The starting design was a nanobody of 118 residues, modelled against the ribosomal silencing factor RsfS from Candidatus Stercoripulliclostridium.

Target: MEALALTELIYKVLDDKQGGDIEVVELGQSEIADYFVIATGKNFNHVRALAEEVEDKLAAQGVLATRREGLREGRWVVIDYDNVIVHIFSADTREFYCLEKLWKSRNTKSASDSKSE

Starting nanobody: QVQLVESGGGLVQPGGSLRLSCAASGFTISKYWVNWYRQVPGQGLEWVTSISPEGNTAYADSVKGRFTVSRDNPKSTVSLQMNSLKPEDTGVYYCMAVNLYRPGDEHWGQGTQVTVSS

A model of the two together, with the target as the first chain:
């Protein structure tokens, strides 16, 4: 599955599970990945639930993570799909690390945000 | 003996410059993103700047245009050039290196004092 299509699928899964402030970040010339998908959970249980839902839905389509870290603590979960890395934070942890500020953000939200502008 | 070590702090007059250094000891910083934070008297810890492994940078509005972060991966160091210093910049400056793939795999420096005063 192409990296952008994968980010769109992950975005939808997170959005359907009520993930907060979902951002798609295009890394450009990074050798780390092509995209980050970043979301916020309301509490540590919601962070874990978001991560598990992403893995479950993607596995149902034959897409398996190379690596998964941080699930137990539920403060910052990383799910590595090679070209796309998913970061699910609690709100205070997300603010502290400021991850998305380093790269140009690409928001994949749909039509409700309109687009004439 | 694996840690980050800050250096270069000191006392400087307003309008002066300092260059802080953050050196990795016992590990290679090249795969880590590095944040600088400061603890300003009377306030909590404030994010100052970040640099990615590839050299992409971001700055807090309060320091943009005055501070420049850079890295030298062969030397396992990150530097923070601070120009046009103001009394508001006084505080303890910490560098922190964090692994993008492993939450909790992070290294903190012990901090270096920067004092901007007449």
């Amino acid at each position: 599955m192409e990296a952008l299509a994968l980010t769109e699928l992950i975005y939808k899964v997170l959005d359907d599970k009520q993930g907060g402030d979902i951002e798609v970040v295009e890394l450009g010339q990074s050798e780390i990945a092509d995209y980050f998908v970043i979301a916020t959970g309301k509490n540590f249980n919601h962070v874990r639930a978001l991560a598990e839902e992403v893995e479950d839905k993607l596995a149902a389509q034959g897409v398996l993570a190379t690596r998964r870290e941080g699930l137990r603590e539920g403060r910052w979960v990383v799910i590595d799909y090679d070209n796309v890395i998913v970061h699910i934070f609690s709100a205070d942890t997300r603010e502290f690390y400021c991850l998305e500020k380093l790269w140009k953000s690409r928001n994949t939200k749909s039509a409700s945000d309109s687009k004439s502008e | 003996q694996v840690q980050l070590v800050e250096s270069g702090g000191g006392l400087v007059q307003p309008g002066g410059s300092l260059r802080l250094s953050c050196a990795a000891s016992g590990f290679t910083i090249s795969k880590y993103w590095v944040n600088w934070y400061r603890q300003v008297p009377g306030q909590g810890l404030e994010w100052v700047t970040s640099i990615s492994p590839e050299g992409n940078t971001a700055y807090a509005d309060s320091v943009k245009g005055r501070f420049t972060v850079s890295r030298d991966n062969p030397k396992s160091t990150v530097s923070l050039q601070m120009n046009s210093l103001k009394p508001e910049d006084t505080g303890v400056y910490y560098c922190m290196a964090v692994n993008l793939y492993r939450p909790g795999d992070e290294h903190w420096g012990q901090g270096t004092q920067v004092t901007v005063s007449s």

Every structure and outcome here was computed, so statements about binding reflect how modelled interfaces were rated, not measurements. Numbering is sequential along each chain and follows no antibody scheme.

The nanobody sat against the target's helical stretch from Phe96 to Trp103. Framework residues Tyr37 and Trp108 met target Phe96, while binder Trp33 covered target Leu99 and Leu102. CDR3 reached the neighbouring strands, placing Pro103 against target Glu69, Trp76 and Val78. Each step altered the template, the best design so far.

## Step 1: positions 98 and 101

With p.Val98Ala+p.Tyr101Thr, predicted affinity was higher, and the pair entered the template. Binder Val98 had rested on target Trp76 and Tyr97, whereas alanine only grazed Tyr97. Thr101 kept tyrosine's contact with target Ile85, lost Ile32, and hydrogen-bonded to Arg67 through both backbone and side chain. Binder Leu100 also reached target Phe36, and binder Arg102 formed a salt bridge with target Glu69. Smaller side chains may have let CDR3 settle differently, though neither change was tested alone.

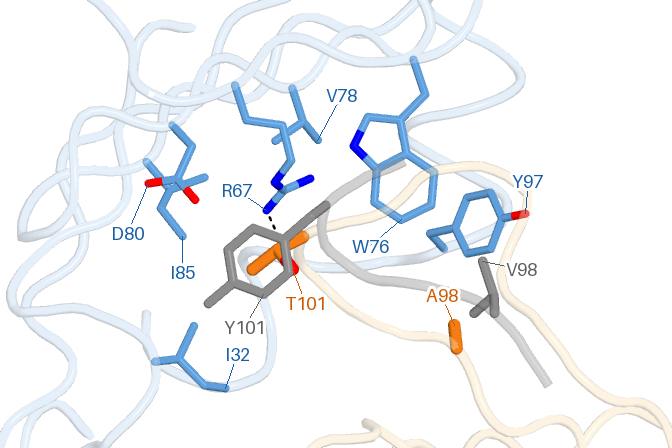
The p.Val98Ala+p.Tyr101Thr changes, with old side chains gray, new ones orange, and target residues including Arg67, Ile85 and Tyr97 blue. Each close-up shows one of several predicted models, with close polar atoms joined by dashes; only those that persist from model to model count as bonds in the text.

## Step 2: positions 54 and 56

The pair p.Glu54Tyr+p.Asn56Thr left predicted affinity far lower. In the template's CDR2, Glu54 hydrogen-bonded to target Ser30 and Asn56 lay against target Trp103. The variant could not be placed reliably, so its contacts offered no explanation.

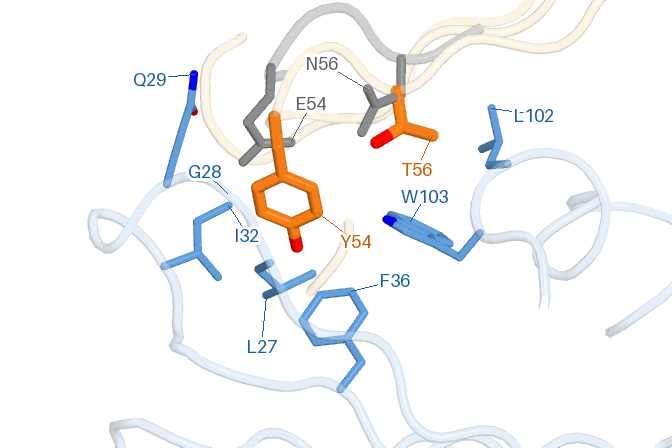
The p.Glu54Tyr+p.Asn56Thr changes near target Ile32, Leu102 and Trp103.

## Step 3: position 33

Predicted affinity was about the same with p.Trp33Tyr, so tryptophan stayed. In CDR1 it had covered target Tyr97, Leu99 and Leu102. Tyrosine kept the leucines and traded Tyr97 for a hydrogen bond to the backbone of target Cys98, apparently an even exchange.

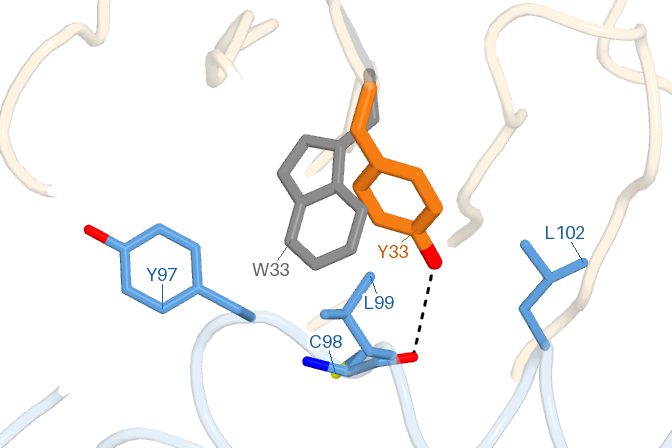
The p.Trp33Tyr change beside target Tyr97, Cys98, Leu99 and Leu102.

## Step 4: position 103

After p.Pro103Arg, predicted affinity was much lower. The binder's proline had fitted against target Glu69, Trp76 and Val78, while arginine yielded no trustworthy model of the complex. A long, charged chain probably substituted poorly for a compact ring that also restrains the loop.

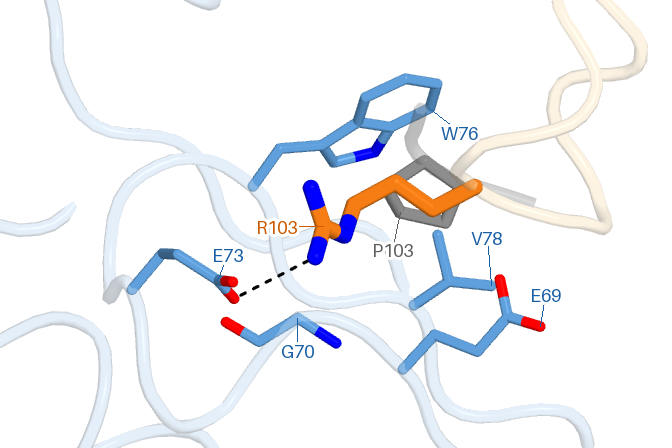
The p.Pro103Arg change with target Glu69, Trp76 and Val78.

## Step 5: position 54

Shortening an acidic side chain through p.Glu54Asp left predicted affinity essentially unchanged, and the template stood. Aspartate lost glutamate's hydrogen bond to target Ser30 and merely brushed target Leu27, suggesting that this bond contributed little.

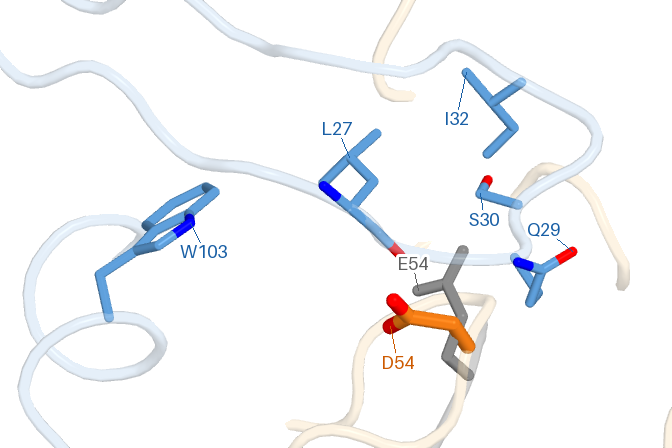
The p.Glu54Asp change near target Leu27 and Ser30.

## Step 6: position 50

The change p.Ser50Lys gave lower predicted affinity. Like serine, this CDR2 lysine touched target Leu102, and it added a hydrogen bond to the backbone of target Tyr97. Although other contacts appeared too, binder Pro53 lost target Ile32, and binder Ala58 lost target Lys101 and Leu102. The longer chain may have pushed CDR2 out of place.

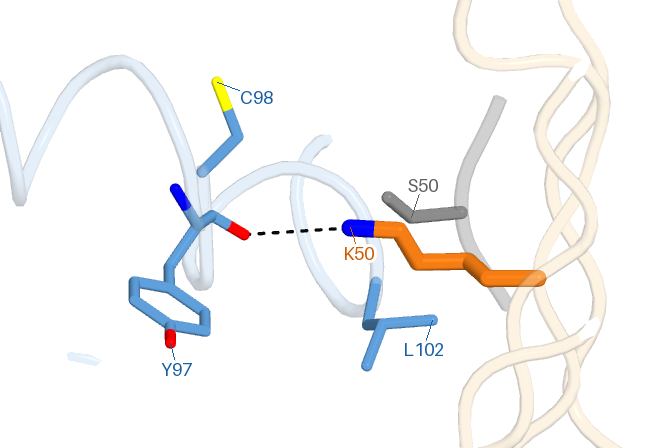
The p.Ser50Lys change beside target Tyr97, Cys98 and Leu102.

## Step 7: position 52

Predicted affinity was lower with p.Ser52Tyr. The binder's serine had touched target Trp103, and tyrosine reached both Trp103 and Leu102. The contacts alone did not explain the drop, though the ring may have crowded CDR2 against the helix.

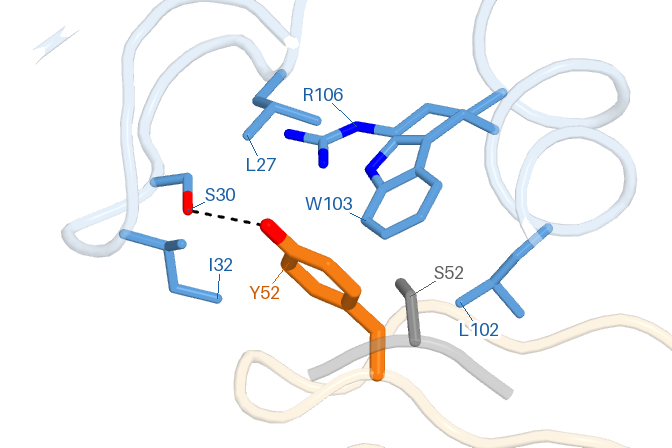
The p.Ser52Tyr change against target Leu102 and Trp103.

## Step 8: position 55

Introducing p.Gly55Pro made no real difference to predicted affinity, and glycine was retained. Neither residue touched the target consistently, and CDR2 seemed to tolerate a stiffer backbone here.

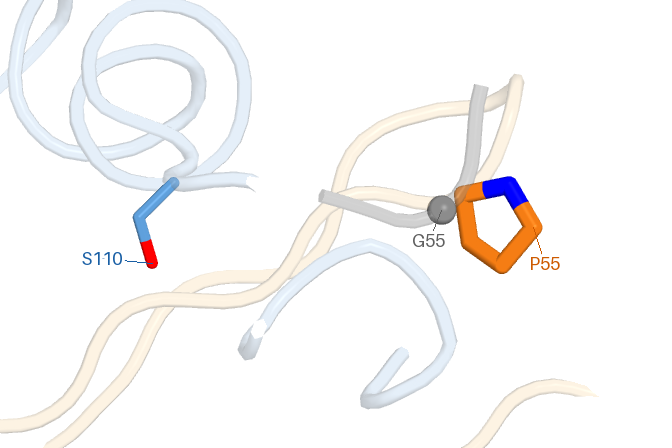
The p.Gly55Pro change, shown with target Ser110.

## Step 9: position 33

For p.Trp33Phe, predicted affinity was higher, making this the new template. Phenylalanine kept tryptophan's contacts with target Tyr97 and Leu99 but released Leu102. Binder Asn35 gained a hydrogen bond to the backbone of target Tyr97, while binder Pro53 lost target Ile32. Since tyrosine had brought no gain, the benefit plausibly came from a ring that was both smaller and fully nonpolar.

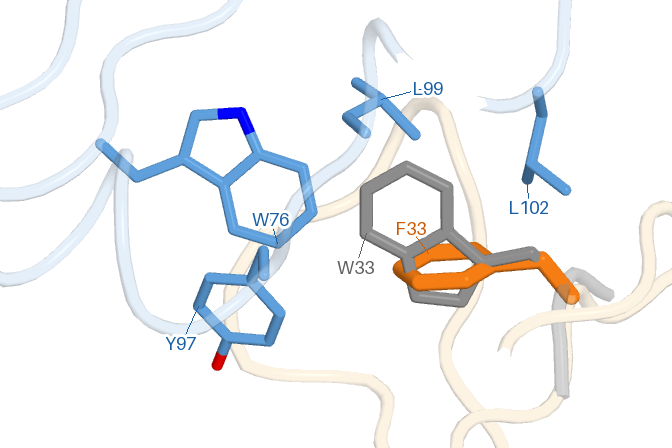
The p.Trp33Phe change among target Trp76, Tyr97, Leu99 and Leu102.

## Step 10: position 56

Making p.Asn56Tyr resulted in lower predicted affinity. The binder's asparagine had only skimmed target Leu102 and Trp103, whereas tyrosine lay against Trp103, Arg106 and Lys109. This wider reach toward the target's tail did not help, for reasons the contacts left unclear.

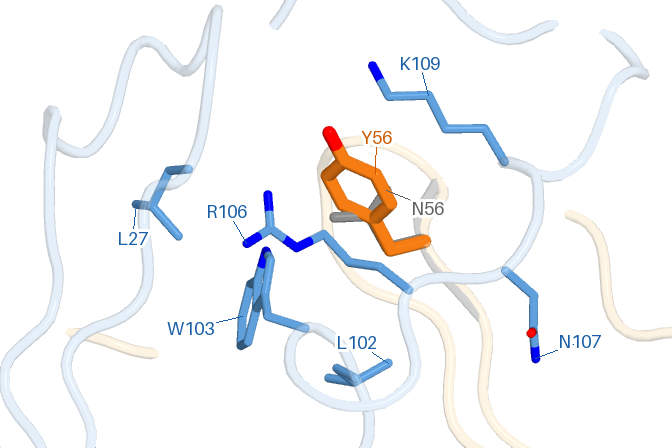
The p.Asn56Tyr change near target Trp103, Arg106 and Lys109, with the old binder laid onto the new pose.

## Step 11: positions 33 and 96

Together, p.Phe33Val+p.Met96Arg produced far lower predicted affinity. Val33 touched target Leu102 in place of Tyr97 and Leu99, while binder Arg96 met Tyr97 as methionine had. Binder Glu54 gained a hydrogen bond to target Trp103, but binder Asn35 and Glu106 lost theirs to Tyr97. Removing the ring, adding a charge, or both may have unsettled this patch.

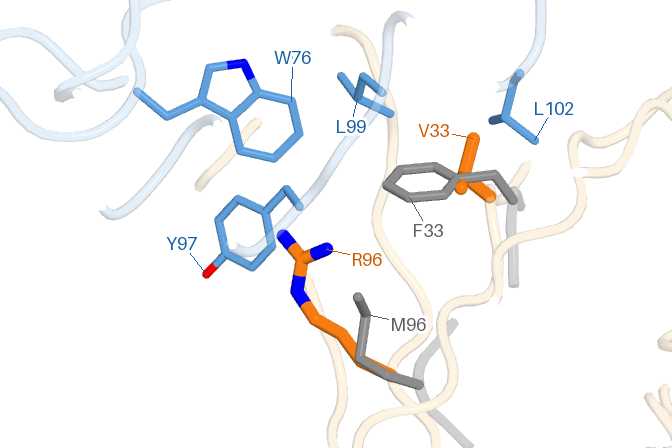
The p.Phe33Val+p.Met96Arg changes around target Tyr97, Leu99 and Leu102.

## Step 12: position 52

Predicted affinity was higher after p.Ser52Gly, which joined the template. The binder's serine had been pressing on target Leu102 and Trp103, while glycine made only faint contact with Leu102. Given the earlier loss with tyrosine, this position seemed to need clearance, or perhaps glycine's backbone freedom.

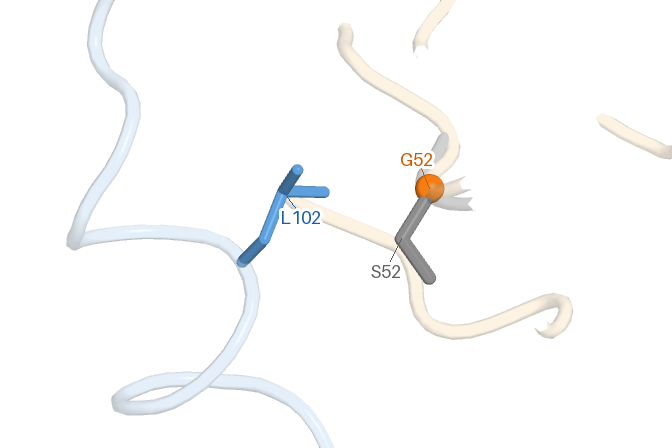
The p.Ser52Gly change beside target Leu102, with the old binder laid onto the new pose.

## Step 13: position 103

With p.Pro103Tyr, predicted affinity was sharply lower. Tyrosine still met target Glu69 and Trp76, added Gly70 and Glu73, and hydrogen-bonded to Glu69 through its backbone. However, it lost Val78, and binder Thr101 lost a hydrogen bond to target Arg67. As with arginine, proline's shape and rigidity seemed hard to replace.

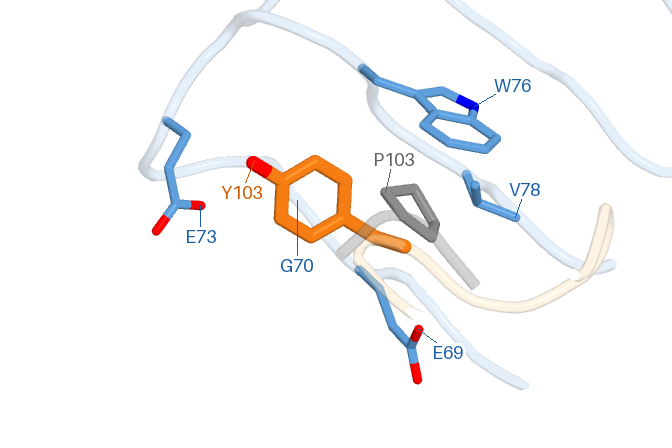
The p.Pro103Tyr change among target Glu69, Gly70, Glu73, Trp76 and Val78.

## Step 14: positions 50 and 100

The combination p.Ser50Phe+p.Leu100Met had much lower predicted affinity. Phe50 added target Lys101 to serine's Leu102 contact. Met100 kept target Trp103 but exchanged Phe36 and Leu99 for Ile32. Binder Asn35 lost its bond to target Tyr97, and binder Trp47 and Ala58 lost target Cys98 and Lys101, respectively. Crowding at position 50 would fit the lysine result, but methionine could also have contributed.

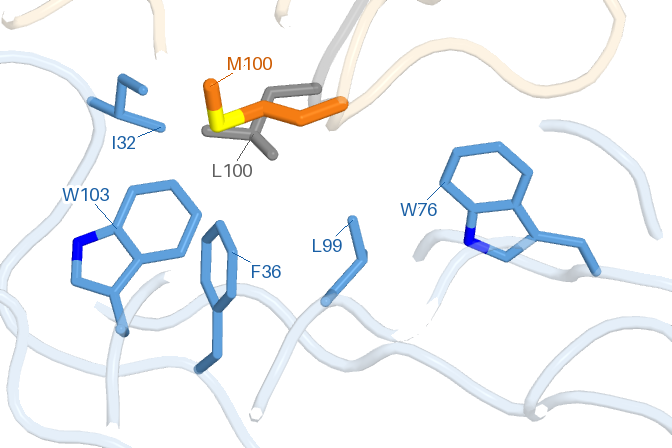
The p.Leu100Met change among target Ile32, Phe36, Leu99 and Trp103.

## Step 15: positions 58 and 96

Predicted affinity came out far lower for p.Ala58Val+p.Met96Trp. Binder Val58 touched target Lys101 and Leu102 just as alanine had, and binder Trp96 added target Phe96 to methionine's Tyr97 contact. No lost contact explained the outcome, although either larger side chain might have strained a close fit.

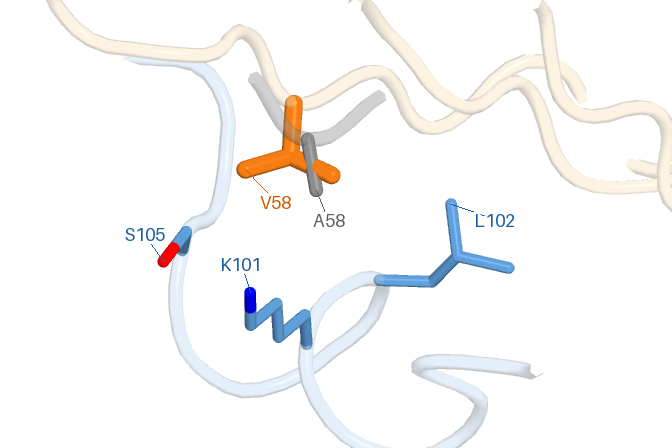
The p.Ala58Val change beside target Lys101, Leu102 and Ser105.

## Step 16: positions 101 and 102

The pair p.Thr101Tyr+p.Arg102Lys gave higher predicted affinity and was kept. The restored tyrosine gave up threonine's hydrogen bonds to target Arg67, lying against that residue and Ile85 instead. Binder Arg102 had formed a salt bridge with target Glu69 but also sat near the positively charged Arg67. Lysine touched Glu69 with neither the bridge nor that close approach. Binder Glu54 also reached target Ile32. Reduced repulsion or broader ring contact could explain the gain, but their effects were not separated.

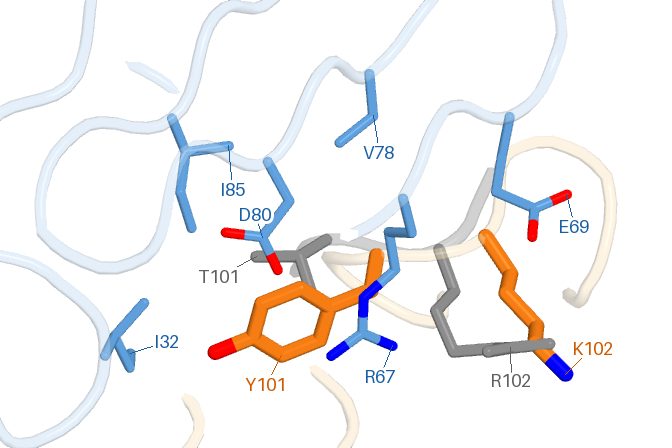
The p.Thr101Tyr+p.Arg102Lys changes near target Arg67, Glu69 and Ile85.

## The resulting design

The best design overall carried p.Trp33Phe+p.Ser52Gly+p.Val98Ala+p.Arg102Lys, with position 101 back at its original tyrosine. Its predicted affinity was far higher than the starting design's, and its interface was modelled with confidence.

Final nanobody: QVQLVESGGGLVQPGGSLRLSCAASGFTISKYFVNWYRQVPGQGLEWVTSIGPEGNTAYADSVKGRFTVSRDNPKSTVSLQMNSLKPEDTGVYYCMAANLYKPGDEHWGQGTQVTVSS

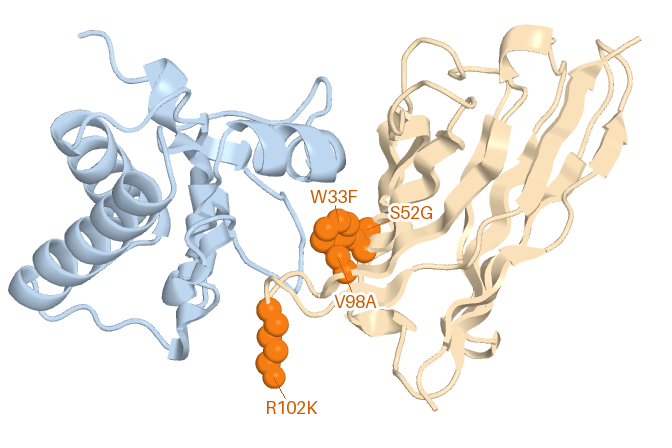
The whole final complex, with the target pale blue, the binder pale orange, and side chains that differ from the start as orange spheres.

## What this target wants

The predictions favored a close, largely nonpolar fit around target Phe96, Tyr97, Leu99 and Leu102. Binder Phe33 supplied a compact aromatic ring, Met96 lay against Tyr97, and Asn35, Tyr37 and Glu106 provided hydrogen bonds. Framework Trp47 and Trp108 completed this face, though they were never varied.

In CDR3, the favored arrangement put Leu100 against target Ile32, Phe36, Leu99 and Trp103, and Pro103 against Trp76 and Val78. Ala98, Tyr101 and Lys102 belonged to it too, with support only from paired changes.

In CDR2, the predictions preferred small residues facing the helix, especially Ser50 and Gly52. They argued against bulk at binder positions 50, 52 and 56, against replacing Pro103, and more tentatively against larger or charged residues at 96. Extra contacts often came with lower predicted affinity, so the models favored leaving this target room to fit.